Designing an antibody Fv against thymidylate kinase from Actinomycetota

The target sequence: MAGRGFWIVFEGGDGVGKSTQIDALLAWLRAGGAGSAEVVTTREPGGTPLGVELRQAVMHGDHVAPRAEALLYAADRAHHIATLVRPALDRGAIVVQDRYLDSSIVYQGGARGLGDMVEQISLWATEGAVPDLTVVLDMEPRADRLERELDRVERETSEHAARMREGFLVLAARAPERYAVVDAARPVADVAADVRVAVAAAMAKAVAS

The starting Fv, numbered sequentially along each chain, with H: marking heavy-chain residues, L: light-chain residues and no prefix the target's: VH: EVQLVESGGGLVQPGGSLRLSCAASGFSLDVYNIHWVRQAPGKGLEWVGLISISLGIAIYDPKFQDRATISADNSKNTAYLQMNSLRAEDTAVYYCARLSTSPGNYWGQGTLVTVSS VL: DIQMTQSPSSLSASVGDRVTITCRASRDISNRLNWYQQKPGKAPKVLIYYADKLQEGVPSRFSGSGSGTDYTLTISSLQPEDFATYYCLQLFSAPYTFGQGTKVEIK

Co-folded model of the target and the binder:
Amino acid sequence: MAGRGFWIVFEGGDGVGKSTQIDALLAWLRAGGAGSAEVVTTREPGGTPLGVELRQAVMHGDHVAPRAEALLYAADRAHHIATLVRPALDRGAIVVQDRYLDSSIVYQGGARGLGDMVEQISLWATEGAVPDLTVVLDMEPRADRLERELDRVERETSEHAARMREGFLVLAARAPERYAVVDAARPVADVAADVRVAVAAAMAKAVAS
Amino acid sequence: EVQLVESGGGLVQPGGSLRLSCAASGFSLDVYNIHWVRQAPGKGLEWVGLISISLGIAIYDPKFQDRATISADNSKNTAYLQMNSLRAEDTAVYYCARLSTSPGNYWGQGTLVTVSS
Amino acid sequence: DIQMTQSPSSLSASVGDRVTITCRASRDISNRLNWYQQKPGKAPKVLIYYADKLQEGVPSRFSGSGSGTDYTLTISSLQPEDFATYYCLQLFSAPYTFGQGTKVEIK
């Protein structure tokens, strides 16, 4: 009954510094922030041997129909949760994970005509597995005055980044008690300090319940 | 050149319904979210909800959840607000807006809905 | 729900005066705060986004500052066209919430 683990997921667009912040959090957890708890690090896609092969099929193969792509990511997620994440949580581990369901919703949703089915498929595939805390690393796109100076390719890249950022922020705003939105456009140490505060507060709240 | 144009306001009887349109131009609804905000005469701004086409979700202020529906038709680049069971307190100017902590916050001109018998 | 408290609710000032308007959030909103100006009969328009960033085309006499729960809009030298009502909006947590507004009257 007691001894429940704690599941932390990092989300955010490309280039916001997720790897750096994950490394900083892991160092703090292992230096005493986790107490005696085991610390497990993982990622999606590709967090299991099967997941590596599924990621390879999506990223290096011929084009994949949007529905097939969504199902492949959901299959990776199903196996990853069943064989790695849930067992670690059951033994009381703190799991620190790079990306989860929110990445699929943001990267694969609406524009591919899938709507909310991406979320529904994943909730079915994982039997409703939800992180205890999702840390969203938020970085304003490099767009405040520079977009009028961009060529066509640069504008398309900037709009993609804006869509991703807006997506993660809406998902966080929908369930704010399960999210920490951290401004990532600051020095690494300042971002890491805020991440530590948010994680420590969320873990403390879970123990008190 | 971003523009938002609301339409569909007018006089409605208590207990009736409204369906407002927000035609967007200069940007795509599948990139940016559309918010609905209202303002009763002489009062402040009140957030009603938003639609994210890219996420496939709508989010509402709980006080409107039971009787409001926000939707969009991406082929027309248009968002909609449907509200049912209207009361006198729903008399307001209704705005659609693109709101963000990024550059590019834009508002429509608003459309007046009057709920009166 | 995050409550946004603006102060003052109204003020009267002369052209050229420095005006400050504050907005307090009931919890940390991590600079996810915008300031809007609304003139009578018109739609609001953004002045400041992300707490302290000036929207292109807005006069430089407007500035935003603050962090955490406390935010301030400053007009360094009030002009006749600044007669309006000012609102803050938090974009951190749904439902998104506006402050009650600050009406600025020019003497």

All structures and outcomes here are computed predictions, and none has been measured in an experiment.

What happens with L:A94I? In CDR-L3, L:Ala94 makes a backbone-to-backbone hydrogen bond with the target's Ala173. The variant outperforms the starting design in silico and becomes the working design. Isoleucine keeps that bond and also lays its side chain against Ala173, so the benefit plausibly comes from added nonpolar contact. Elsewhere, L:Arg27 gains a salt bridge with Glu177, while contacts with Glu140, Arg165 and Arg174 are lost.

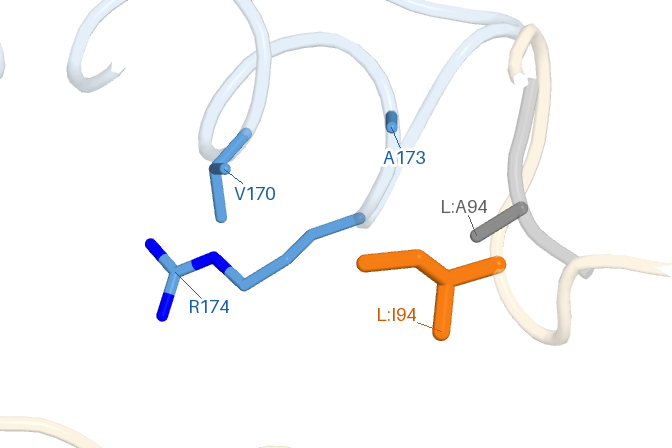
L:A94I near Val170, Ala173 and Arg174, with the old side chain in gray, the new one in orange and target residues in blue. Throughout, dashed lines are the polar contacts of just the one model drawn; the text follows the consensus of the predictions, so the two can differ.

How does H:D30V/H:S100F/L:S93V fare? The original residues make only glancing contacts: H:Asp30 in CDR-H1 with Arg163, H:Ser100 in CDR-H3 with Glu166, and L:Ser93 in CDR-L3 with Ala173 and Pro176. In silico, this variant underperforms the working design by a wide margin. The Fv adopts a different pose, with H:Phe100 against Glu177, L:Val93 against Arg174 and H:Val30 lacking a lasting partner. Three polar side chains have become greasy ones, which may not suit the original arrangement, but no single mutation can be blamed.

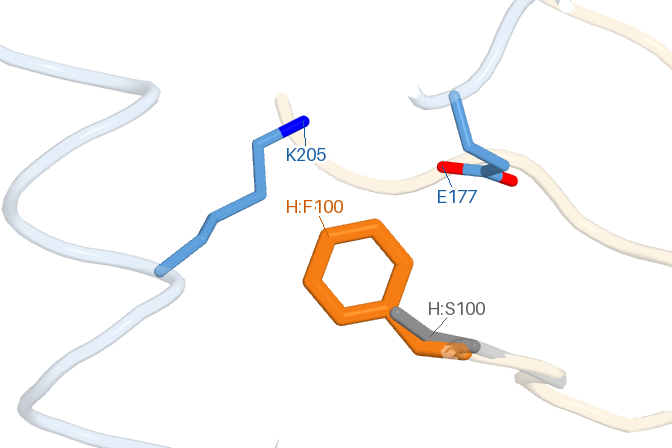
H:S100F with Glu177 and Lys205, the old binder laid onto the new pose.

Does the branching of a side chain matter in H:I53L? H:Ile53, in CDR-H2, only grazes Gly110 and Ala111. The two designs come out about level in silico, and isoleucine stays. Leucine is just as peripheral, brushing Gly110 and Arg163. H:Tyr32 and H:Asn33 gain contacts with Glu166, while L:Arg32 loses its salt bridge with Asp138. A position so lightly engaged probably has little reason to prefer either isomer.

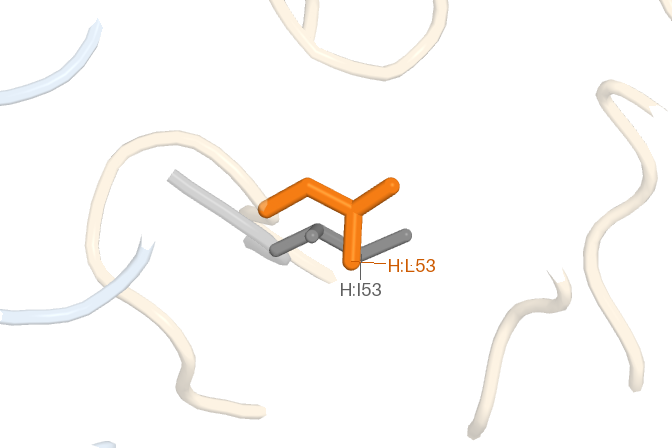
H:I53L, with no target residue close enough to be drawn.

What should we expect from H:N33I/H:S54N/H:L55Y? H:Asn33 in CDR-H1 lightly contacts Glu166 and Val170. In CDR-H2, H:Ser54 rests against Arg163 and shares a backbone hydrogen bond with Gly110, while H:Leu55 nestles among Ile105, Val106, Gly167, Val170 and Leu171. The combination underperforms in silico and is set aside. The pose shifts, H:Ile33 leans on Glu166 and Val170, and H:Asn54 keeps the Gly110 bond. H:Tyr55 forms a backbone hydrogen bond with Asp116 but retains only Ile105 from the hydrophobic pocket. A ring that fits poorly in leucine's place is a reasonable suspect, though the other mutations may contribute.

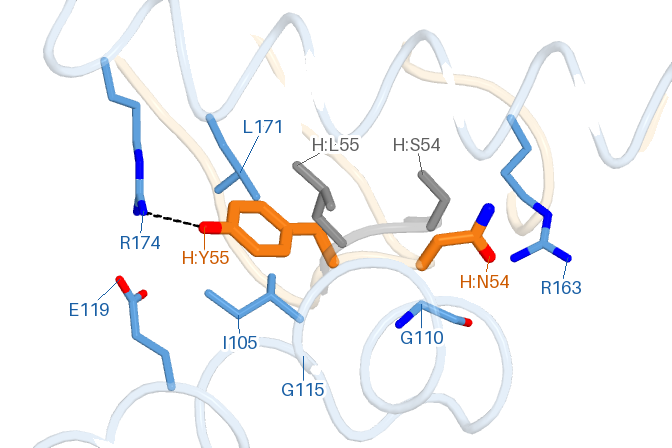
H:L55Y and H:S54N with Ile105, Gly110, Gly115, Glu119, Arg163, Leu171 and Arg174.

And what of H:D30W/H:G56Q/H:P103H, which spans all three heavy-chain CDRs? H:Asp30 skims Arg163, H:Gly56 skims Gly110, Gly115 and Asp116, and H:Pro103 just reaches Glu140. This variant outperforms the working design in silico and replaces it, carrying L:A94I along. H:Trp30 now lies against Gly110, Ala111 and Arg163. H:Gln56 follows the loop at Gly113 and Gly115, hydrogen bonding to the backbone of Gly115. H:His103 contacts Glu140 and Arg145 and hydrogen bonds to Glu140 through both backbone and side chain. H:Tyr32 and H:Asn33 also engage Glu166.

The chemistry makes sense: glycines leave the target's backbone accessible to a flat ring or an amide, and replacing proline frees a backbone NH to donate a hydrogen bond. This variant alone cannot tell us how the credit divides.

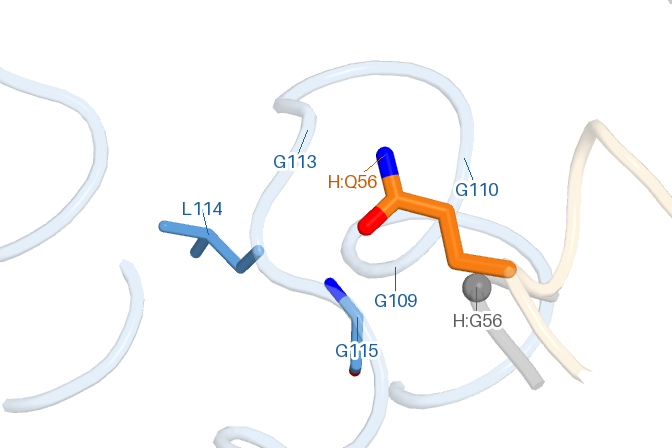
H:G56Q beside Gly109, Gly110, Gly113, Leu114 and Gly115.

What does H:V31Y do next door to the tryptophan? H:Val31 sits against Glu159, Ala162 and Arg163 on a target helix. The variant underperforms severely in silico. No reliable pose emerges, so there are no new contacts to interpret. One possibility is that valine already fills the space against the helix, leaving no room for a tyrosine ring.

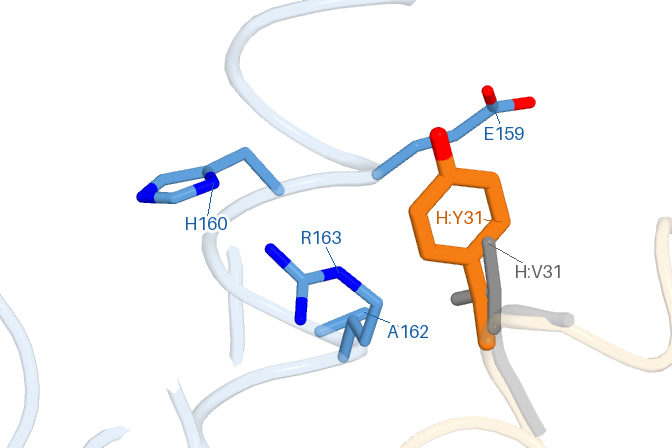
H:V31Y with Glu159, His160, Ala162 and Arg163, the variant laid onto the earlier design's pose.

How much difference does a methyl group make in H:S100T? In the working design, H:Ser100 has no persistent contact with the target. Threonine underperforms serine in silico, so serine remains. H:Thr100 does hydrogen bond to Glu166, and H:Thr101 to Arg165, but H:Asn33 loses its hydrogen bonds to Glu166 and H:Tyr32 loses its contact there. The larger residue seems to displace better partners for the same glutamate, so a new hydrogen bond has to be weighed against those it costs.

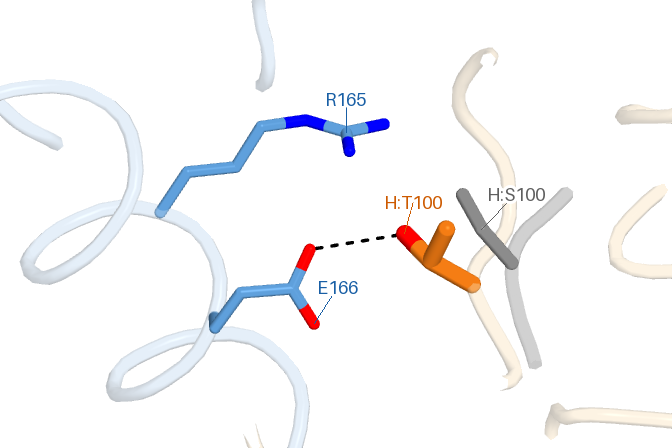
H:S100T near Arg165 and Glu166.

Where does H:Y32G take us? H:Tyr32 hydrogen bonds to Asp144 and rests on Ala162 and Glu166. With glycine, the design underperforms in silico, and the mutation is dropped. Only a faint contact with Glu166 remains. The neighbors loosen too, as H:Trp30 loses Ala111 and Arg163 and H:Val31 loses Arg163. Tyrosine probably both supplies contacts and steadies CDR-H1, which a flexible glycine would do poorly.

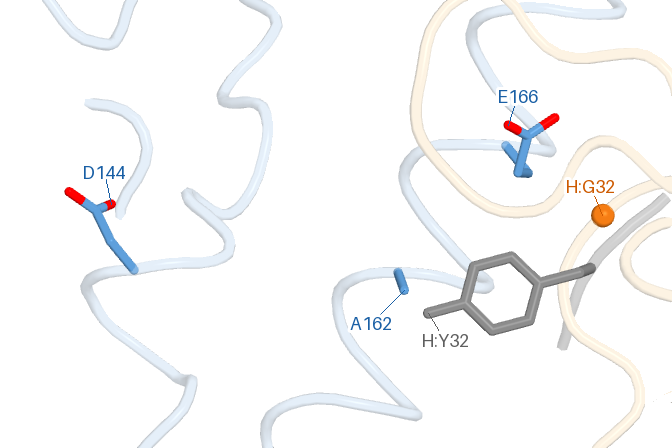
H:Y32G with Asp144, Ala162 and Glu166.

What follows from exchanging one polar side chain for another in H:H103N? H:His103 is hydrogen bonded to Glu140 and lies against both it and Arg145. The asparagine variant underperforms in silico and is not kept. H:Asn103 finds no stable partner, and the backbone bond from H:Asn33 to Glu166 disappears. This single mutation shows that histidine matters to the prediction. Polarity alone appears insufficient, perhaps because asparagine lacks the reach and surface of the imidazole ring.

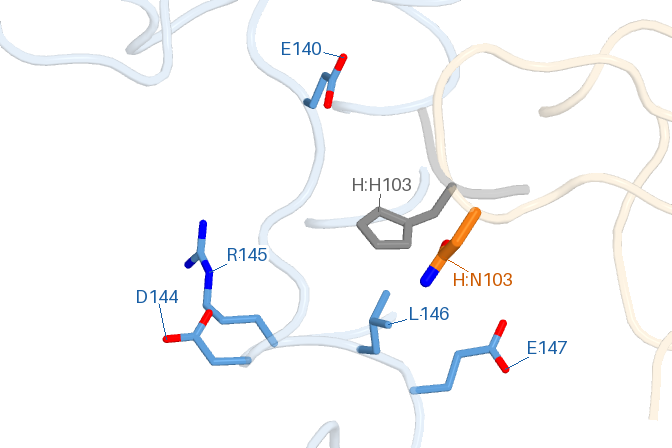
H:H103N with Glu140, Asp144, Arg145, Leu146 and Glu147.

How does the interface respond to H:N33E? H:Asn33 contacts Glu166 and hydrogen bonds to it through backbone and side chain. Here the variant falls far behind, underperforming heavily in silico. H:Glu33 touches Val170, but its negative charge sits close to that of Glu166. Replacing a side-chain donor with a repelling carboxylate is the likely cause. The disturbance spreads, with H:Trp30 losing Ala111, H:Ser102 its bond to Arg165, and H:His103 its packing against Glu140.

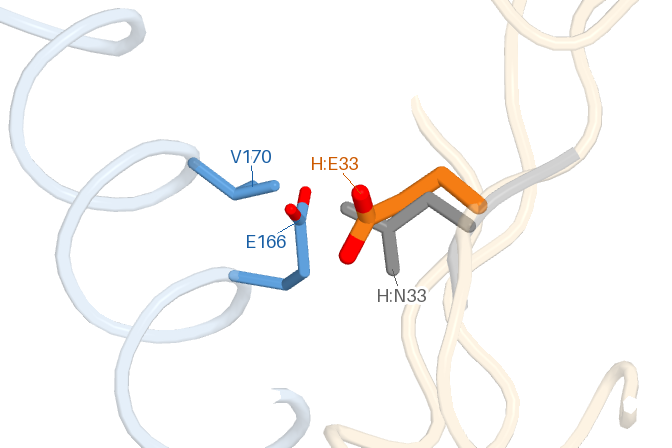
H:N33E next to Glu166 and Val170.

What about H:I59W/H:S102I/L:S93F? H:Ile59 in CDR-H2 leans on Arg174, H:Ser102 in CDR-H3 hydrogen bonds to Glu140 and Arg165, and L:Ser93 touches Pro176. The trio underperforms badly in silico, and the Fv cannot be placed on the target with any certainty. Isoleucine has no hydroxyl to offer the charged partners of H:Ser102, and the two aromatic rings might crowd their sites. Without a dependable structure or separate variants, these remain guesses.

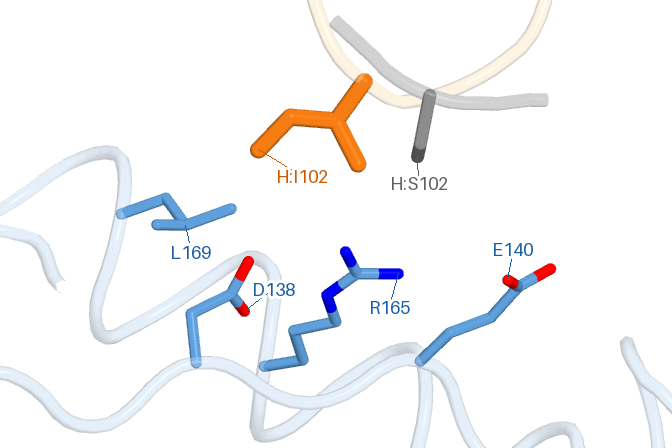
H:S102I with Asp138, Glu140, Arg165 and Leu169.

What comes of H:W30D/H:H103P/L:Y96F, which restores two starting residues and removes a hydroxyl in CDR-L3? H:Trp30 covers Gly110, Ala111 and Arg163, H:His103 engages Glu140 and Arg145, and L:Tyr96 lies against Ala173. The result underperforms the working design in silico by a long way. In a shifted pose, H:Asp30 makes only a backbone hydrogen bond to Arg163, H:Pro103 has no lasting contact, and H:Asn33 loses its backbone bond to Glu166. L:Phe96 still meets Ala173, which points suspicion toward the reversions without clearing the phenylalanine.

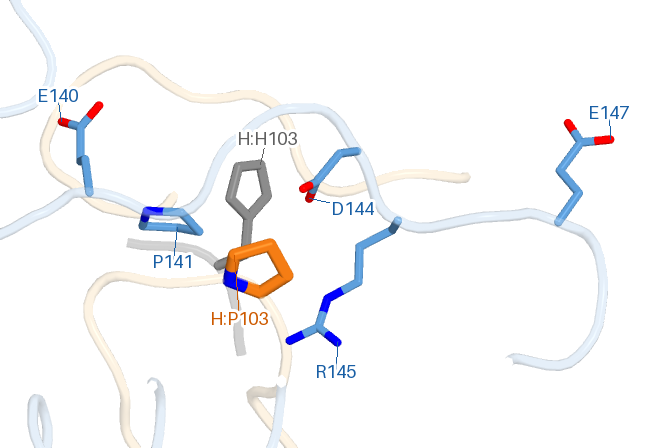
H:H103P with Glu140, Pro141, Asp144, Arg145 and Glu147.

And if the same reversions come with a different partner, as H:W30D/H:L55F/H:H103P? The tryptophan and histidine start with the contacts just described, and H:Leu55 occupies its hydrophobic pocket. This variant also underperforms greatly in silico. H:Asp30 hardly reaches Arg163, and H:Pro103 is again disengaged. H:Phe55 contacts Val106, Gly110 and Gly167 but lacks leucine's contacts with Ile105, Val170 and Leu171. H:Val31 and H:Tyr32 lose contacts along the helix, and L:Arg32 comes near the like-charged Arg165. Both aromatic residues tried at H:55 thus cover less of the pocket than leucine, although neither is tested alone.

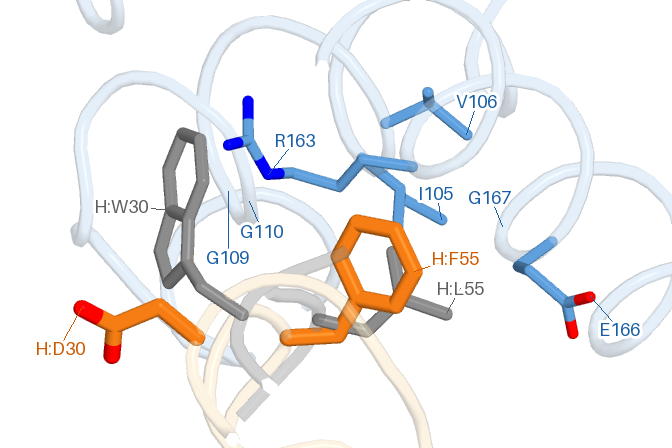
H:L55F and H:W30D with Ile105, Val106, Gly109, Gly110, Arg163, Glu166 and Gly167.

How do two rings compare in H:H103Y? Histidine, as before, hydrogen bonds to Glu140 and rests against Arg145. In silico, tyrosine underperforms it, and the working design stands. H:Tyr103 merely brushes Glu140 and Pro141, and H:Asn33 again loses its backbone bond to Glu166. Since asparagine, proline and tyrosine all fail to reproduce histidine's contacts, the site probably needs its particular combination of size and donor placement.

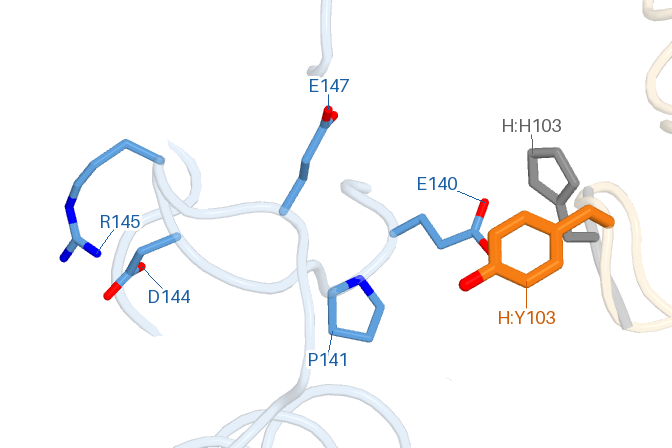
H:H103Y with Glu140, Pro141, Asp144, Arg145 and Glu147.

The best design overall therefore carries L:A94I and H:D30W/H:G56Q/H:P103H. It far outperforms the starting Fv in silico, and its interface is predicted with confidence.

Its sequence: VH: EVQLVESGGGLVQPGGSLRLSCAASGFSLWVYNIHWVRQAPGKGLEWVGLISISLQIAIYDPKFQDRATISADNSKNTAYLQMNSLRAEDTAVYYCARLSTSHGNYWGQGTLVTVSS VL: DIQMTQSPSSLSASVGDRVTITCRASRDISNRLNWYQQKPGKAPKVLIYYADKLQEGVPSRFSGSGSGTDYTLTISSLQPEDFATYYCLQLFSIPYTFGQGTKVEIK

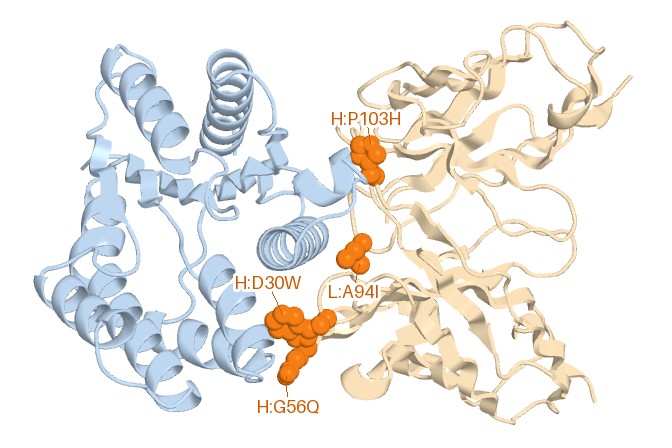
The whole final complex, with the target in pale blue, the binder in pale orange and the side chains that differ from the start as orange spheres.

What, then, does this target want from a binder? Along the helix from Glu159 to Arg174, the predictions favor a compact valine at H:31, a tyrosine at H:32 that also reaches Asp144, and a neutral hydrogen-bond donor, asparagine, at H:33 facing Glu166. At Glu140 they favor histidine at H:103, with H:Ser102 bridging to Arg165 and a small serine at H:100. Around Ala173 they favor isoleucine at L:94, beside L:Tyr96. With less certainty, because these positions change only in combinations, they favor leucine at H:55 in the hydrophobic pocket, a broad tryptophan at H:30 and a glutamine at H:56 along the glycine-rich backbone.

The predictions argue against a negative charge facing Glu166, a bulky ring at H:31, stripping the side chain from H:32, replacing H:His103, and new contacts at H:100 that come at the expense of CDR-H1. Aromatic residues at H:55 and clusters of larger hydrophobic replacements for the interface serines also look unpromising.